The target is pyrimidine (deoxy)nucleoside triphosphate pyrophosphohydrolase from Enterobacterales.

Target sequence: MIDVVAAIIEQNGKILLAQRDSCRDQAGLWEFPGGKVEAGESQPQALIRELTEELNIEASVTRYIATNQWHSDKQTIRLHAWLIESFSGELALHCHSAIVWLAPEEAYRYPLAPADIPLLDAFIAQKQ

Starting minibinder: QPPLSRAERRAKYRRLRRHRDRILARYRARLAELVRAGMITPRQAEFMYRQTEEYYEEVLARYQ

This is the structural model for those sequences.
């Protein structure tokens, strides 16, 4: 079992989706950016590191949203979503082919990675 | 927070069922586009669809 973090980055009522690079599993699907939690890291620490590496930003983690447990061919993954409402730096795509900013409800129109759909559901439910 | 009444549970179940149906239909179409583009295989698309379907089965079961 591994812990993975994901960022729901929200600005001005819109959230960020990033498209997976063609070199990875599920190429072309859209996701909330993130990655594996490494030994000795908290989840916020891991997310801040991943966002620097993948998007070249310095994020401030706002709060926890939800966890989705999901089973890959190799192992069980716990995907933990965290809300980010502020960051500095200029977005650069180091690991993704594209990004889009959109209203949360519009994200369902994109082919999301399956593990991210429950996270989007949870985020939208919490805004009610 | 008080537990949902029977009527509230049925209403929530129906809303979630409609949400599931809409999401799964769009998702199937988008996965098919990715398959046609050669970005994922049909087997990968089927796996992704089934996982999303199973997720919504679990969500709906909470309100039966």

All structures and outcomes here are computed predictions rather than measurements, and real binding may differ.

Q: Is I40L+Y55W deleterious to binding of the target?

A: Yes, it is predicted to be deleterious, so the starting design remains the current lead. The binder's loop residue I40 only grazes the target, while Y55, on helix 2, rests against target P118 and D121 and hydrogen-bonds to the latter. Tryptophan lacks tyrosine's hydroxyl, which may matter, but this candidate cannot be placed reliably and neither swap is tested alone.

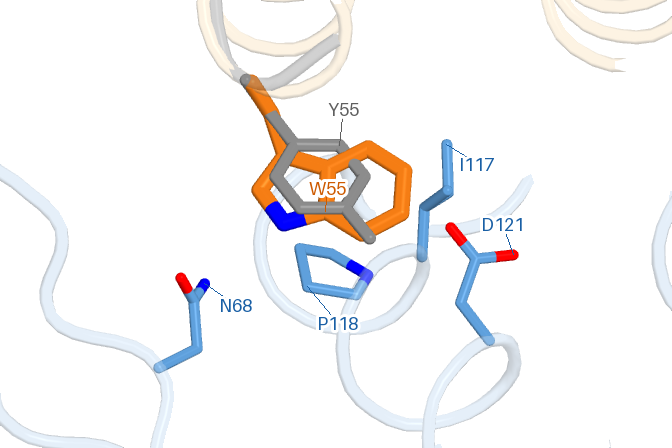
Y55W overlaid on the earlier design's pose near target P118 and D121, with the old side chain gray, the new one orange and target residues blue. The close-ups each come from a single predicted structure, whose polar contacts are dashed; some don't hold up in repeat predictions, and the text doesn't count them.

Q: Is the L34F variant a stronger binder?

A: No, it is modelled as weaker. L34, on the binder's helix 1, nestles against target G28, L29 and P111. The candidate's placement is uncertain, but a rigid ring may be too bulky there.

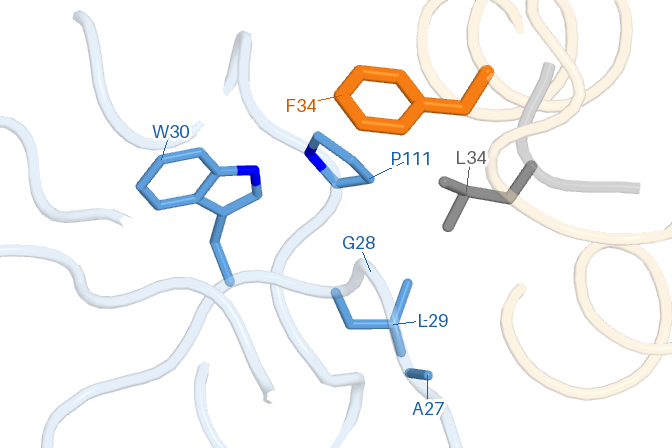
L34F beside target G28, L29 and P111.

Q: Could you kindly tell me whether M48V improves affinity for the target?

A: No, predicted affinity drops. From helix 2, the binder's M48 reaches target Q26, L29 and P114. Valine is probably too short to span that patch, though no dependable structure shows this.

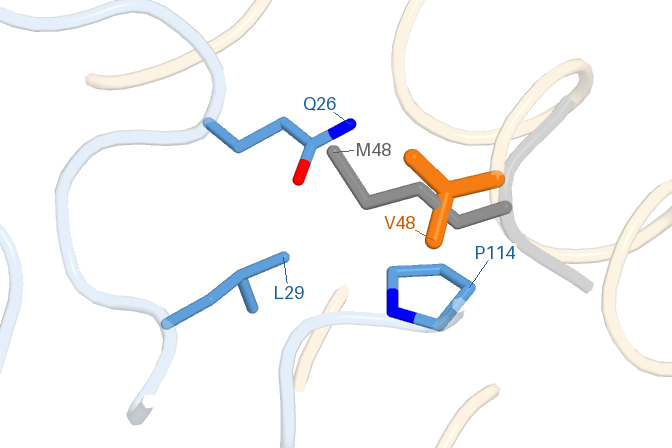
M48V with target Q26, L29 and P114.

Q: Does A29R+Q51W improve binding to the target?

A: Yes, predicted binding improves greatly, and both swaps enter the current lead. Binder position 29, on helix 1, makes no lasting contact before or after. On helix 2, Q51 only skims target W70, H71 and P114, whereas W51 settles against W70, P114 and A115. Covering this nonpolar patch is the likelier explanation, although the swaps arrive together.

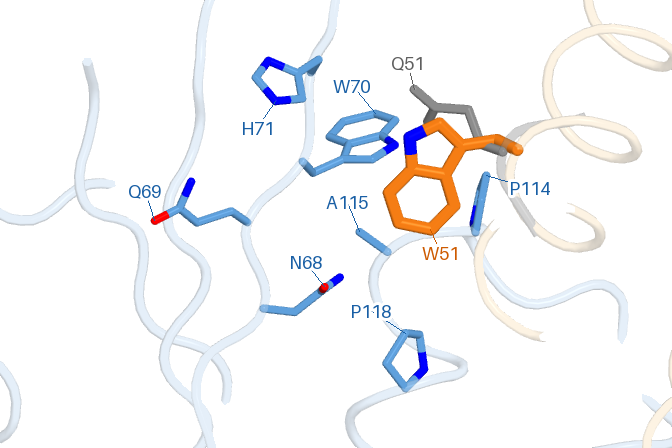
Q51W among target W70, H71, P114 and A115.

Q: Does Q44E leave the binder's affinity unchanged?

A: No, computed affinity actually increases, and E44 joins the current lead. Neither side chain at this helix 2 position steadily touches the target, so the contacts do not explain the gain.

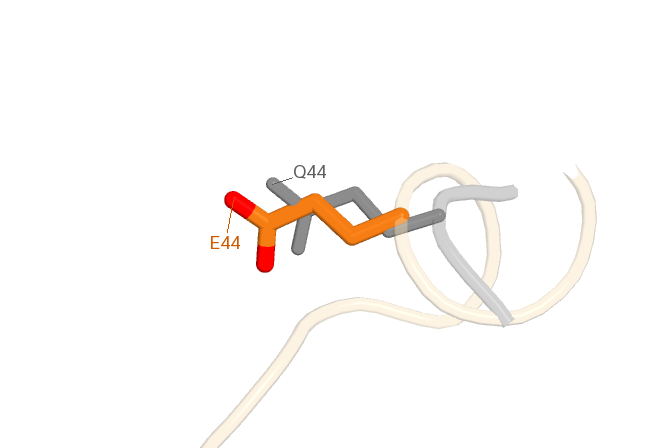
Q44E, with no target residue near enough to draw.

Q: Is R26K+L34Y deleterious to binding?

A: Yes, severely so in the prediction. On helix 1, the binder's R26 lies near the similarly positive target R109, and lysine keeps that charge. Tyrosine, like phenylalanine before it, puts a ring where binder L34 fits against target G28, L29 and P111. Crowding is plausible, but no trustworthy pose emerges and either swap could contribute.

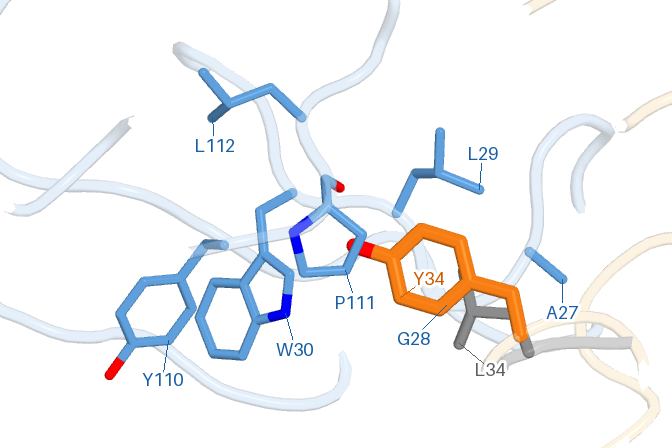
L34Y overlaid on the earlier design's pose, near target G28, L29 and P111.

Q: Is the W51M variant a stronger binder?

A: No, it is expected to bind about as well, and the current lead keeps W51. Methionine preserves the packing against target W70 and P114 and also meets A115, while binder R26 comes to rest on target R109. This suggests that a sizeable nonpolar side chain serves here, with or without a ring.

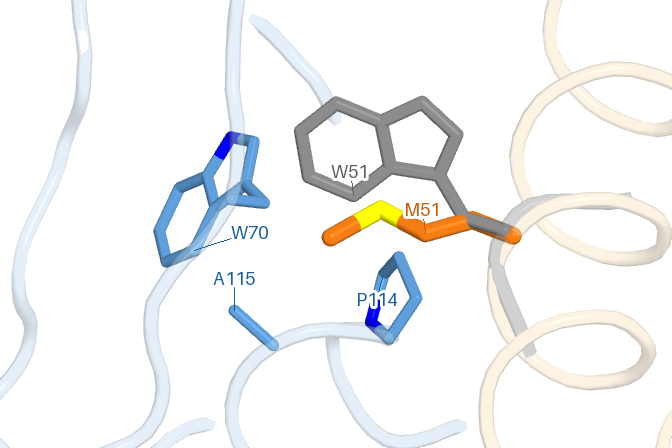
W51M with target W70, P114 and A115.

Q: I'd be much obliged to know whether Y55E improves affinity.

A: No, predicted affinity falls sharply, and the binder's placement becomes uncertain. The swap removes the ring lying on target P118 and the hydroxyl that can donate a hydrogen bond to target D121. It also brings a negative charge toward that aspartate, which probably repels it.

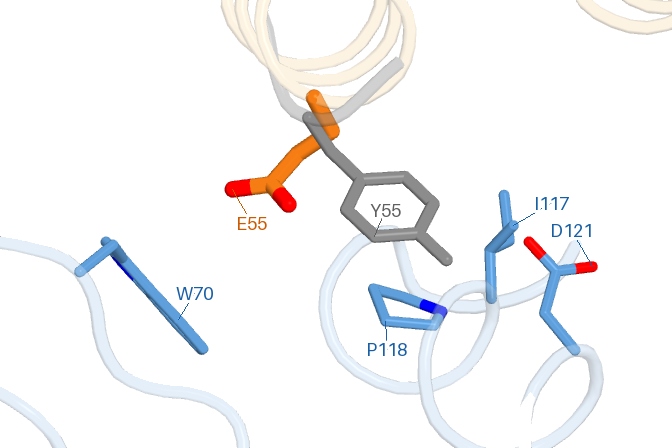
Y55E overlaid on the earlier design's pose, near target I117, P118 and D121.

Q: Does L34V+Y55W improve binding?

A: No, it makes modelled binding much worse, with no reliable complex. Valine may fall short of the target G28, L29 and P111 patch that leucine covers, and tryptophan may fail to reproduce tyrosine's hydrogen bond to target D121. Their shares of the loss cannot be separated.

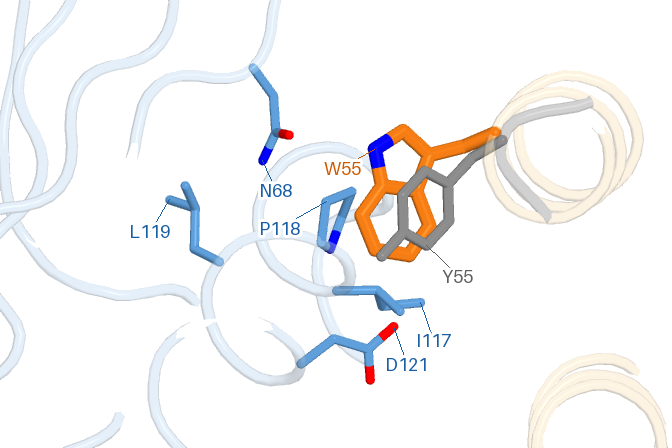
Y55W overlaid on the earlier design's pose, near target N68, P118 and D121.

Q: Does L31V+Y55N leave affinity intact?

A: No, predicted affinity drops steeply. The binder's L31, on helix 1, merely brushes target L29, so suspicion falls more on the loss of Y55. Asparagine can form hydrogen bonds but is probably too short to replace tyrosine against target P118 and D121. With paired swaps and an unsettled pose, this remains an inference.

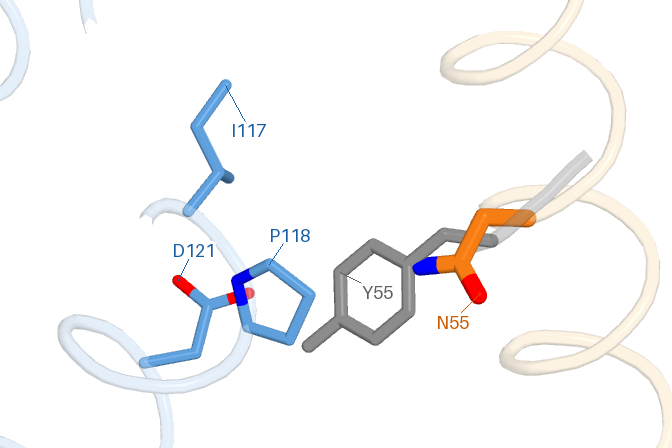
Y55N overlaid on the earlier design's pose, near target I117, P118 and D121.

Q: Is R15K+Y56R deleterious to binding?

A: Yes, it is computed to be highly deleterious. The binder's R15, on helix 1, has no persistent target contact, whereas Y56, on helix 2, lies against target I117 and D121 and hydrogen-bonds to the aspartate. Arginine could in principle pair with D121, yet no convincing pose appears. Losing the aromatic packing is the likelier cause, though it is not isolated.

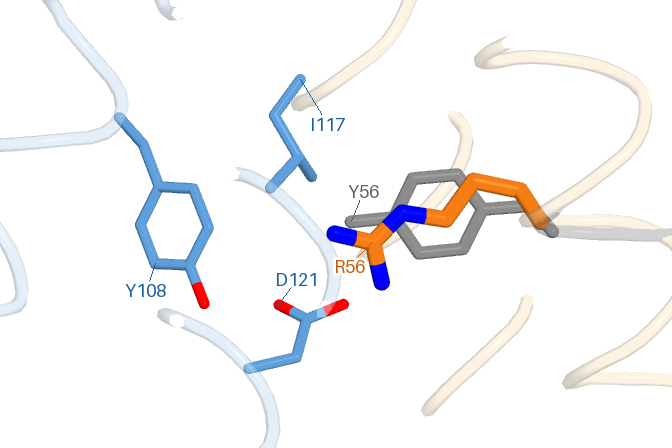
Y56R overlaid on the earlier design's pose, near target Y108, I117 and D121.

Q: Is the I40M+Y55H variant a stronger binder?

A: No, it is predicted to be far weaker, and its position on the target is unresolved. Binder I40 has only glancing contact with target A27 and L29. Histidine keeps a ring at binder position 55, but a smaller one that may not both cover target P118 and reach D121. The loop swap could also play a part.

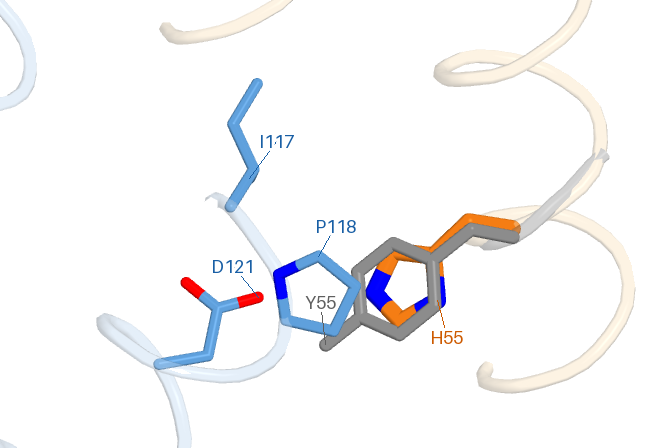
Y55H with target I117, P118 and D121.

Q: Would you be good enough to tell me whether R30Q improves affinity?

A: Yes, predicted affinity improves, and Q30 enters the current lead. On helix 1, the binder's R30 leans on target P111 and hydrogen-bonds to the backbone of R109. Glutamine keeps both interactions and adds a hydrogen bond to the backbone of target Y108. That bond, and less positive charge near R109, may explain the gain. Elsewhere, binder R26 gains packing against target R109, while binder Y27 loses its contact with P111.

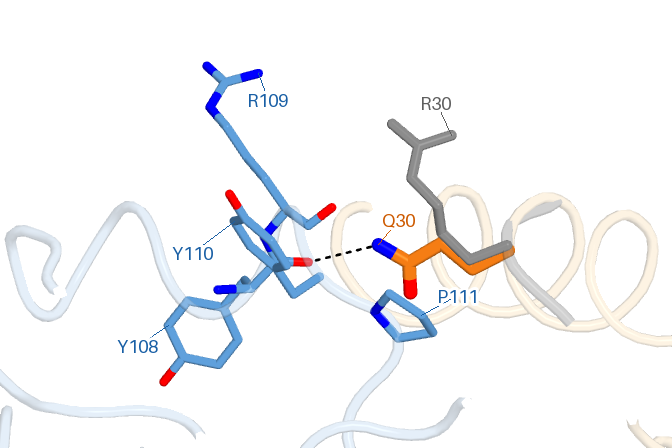
R30Q beside target Y108, R109 and P111.

Q: Does F47W improve binding?

A: No, it is roughly neutral in the prediction, so F47 stays. Either ring at this helix 2 position rests on target W70, and the larger one finds no new partner.

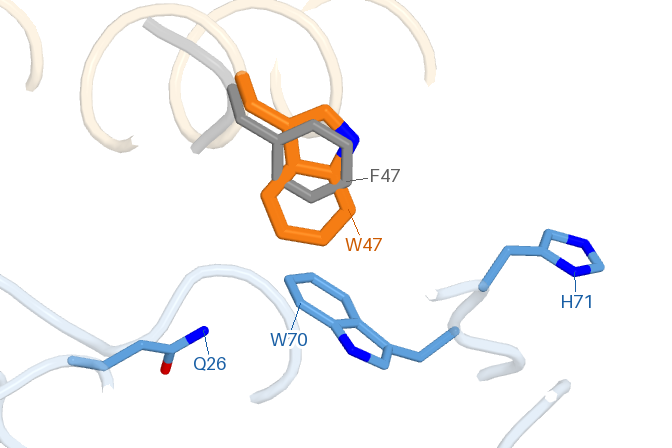
F47W with target Q26, W70 and H71.

Q: Does M48L leave affinity intact?

A: Yes, expected affinity is intact, and the current lead keeps M48. Leucine reaches target Q26, L29 and P114 just as methionine does, so it seems long enough for this patch. Other shifts may offset one another: binder Y27 and Y55 gain contact with target P111 and I117, respectively, while binder F47 and W51 lose contact with target W70 and P118.

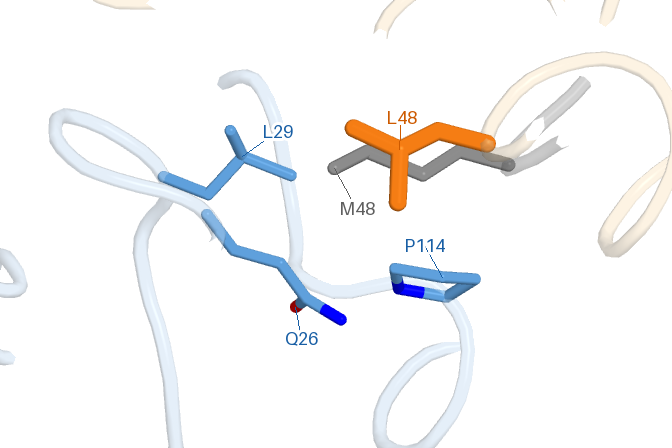
M48L with target Q26, L29 and P114.

Q: Is T52M deleterious to binding?

A: Yes, it is modelled as deleterious. The binder's T52, on helix 2, hardly reaches target P114 and I117, and methionine presses against both. The added contact does not explain the loss, though the space may simply suit a smaller residue.

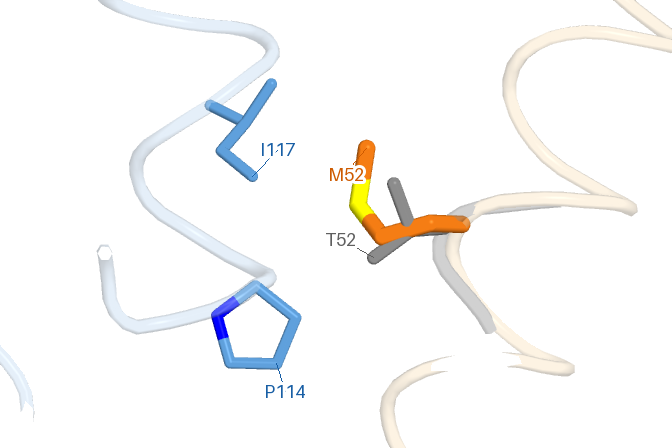
T52M beside target P114 and I117.

Q: Is the M48V variant of the current lead a stronger binder?

A: No, it is again predicted to be weaker. Valine keeps target Q26 and P114 but loses L29, which both methionine and leucine touch, supporting the idea that reach matters. Binder F47 also parts from target W70, and binder W51 from target P118. Binder Y27 regains target P111 and binder E44 hydrogen-bonds to the backbone of target Q26, apparently without making up the difference.

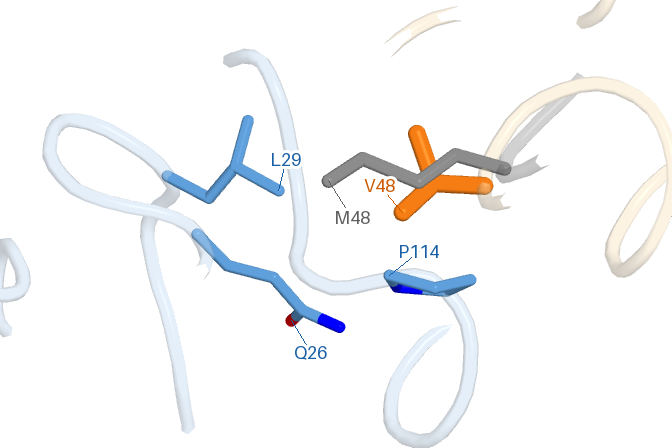
M48V beside target Q26, L29 and P114.

The best design of the series carries A29R+R30Q+Q44E+Q51W. It is predicted to bind far better than the start, and its interface is modelled with confidence.

Final sequence: QPPLSRAERRAKYRRLRRHRDRILARYRRQLAELVRAGMITPREAEFMYRWTEEYYEEVLARYQ

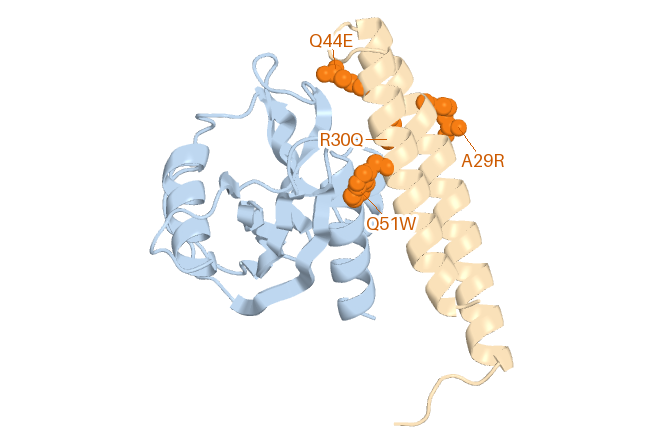
The whole final complex, with the target pale blue, the binder pale orange and side chains that differ from the start as orange spheres.

The predictions favor a binder that covers the target's nonpolar patches and anchors them with hydrogen bonds. On binder helix 2, that means tryptophan or methionine at 51 against target W70 and P114, and methionine or leucine at 48 to reach target L29. Either phenylalanine or tryptophan serves at 47. Tyrosines are favored at 55 and 56, where they cover target P118 and I117 and hydrogen-bond to D121. Glutamate is favored at 44, for reasons the contacts leave open.

On binder helix 1, the predictions favor leucine at 34 against target G28, L29 and P111, and glutamine at 30 to bond with the backbone of target Y108 and R109. The binder's H19, I23, Y27 and loop residue M39 also support the interface, but no alternatives to them are tested.

The changes to avoid in the binder are a ring at 34, valine at 48, methionine at 52 and a negative charge at 55. Every other candidate that replaces Y55 or Y56 is also predicted to bind worse, although each carries a second swap.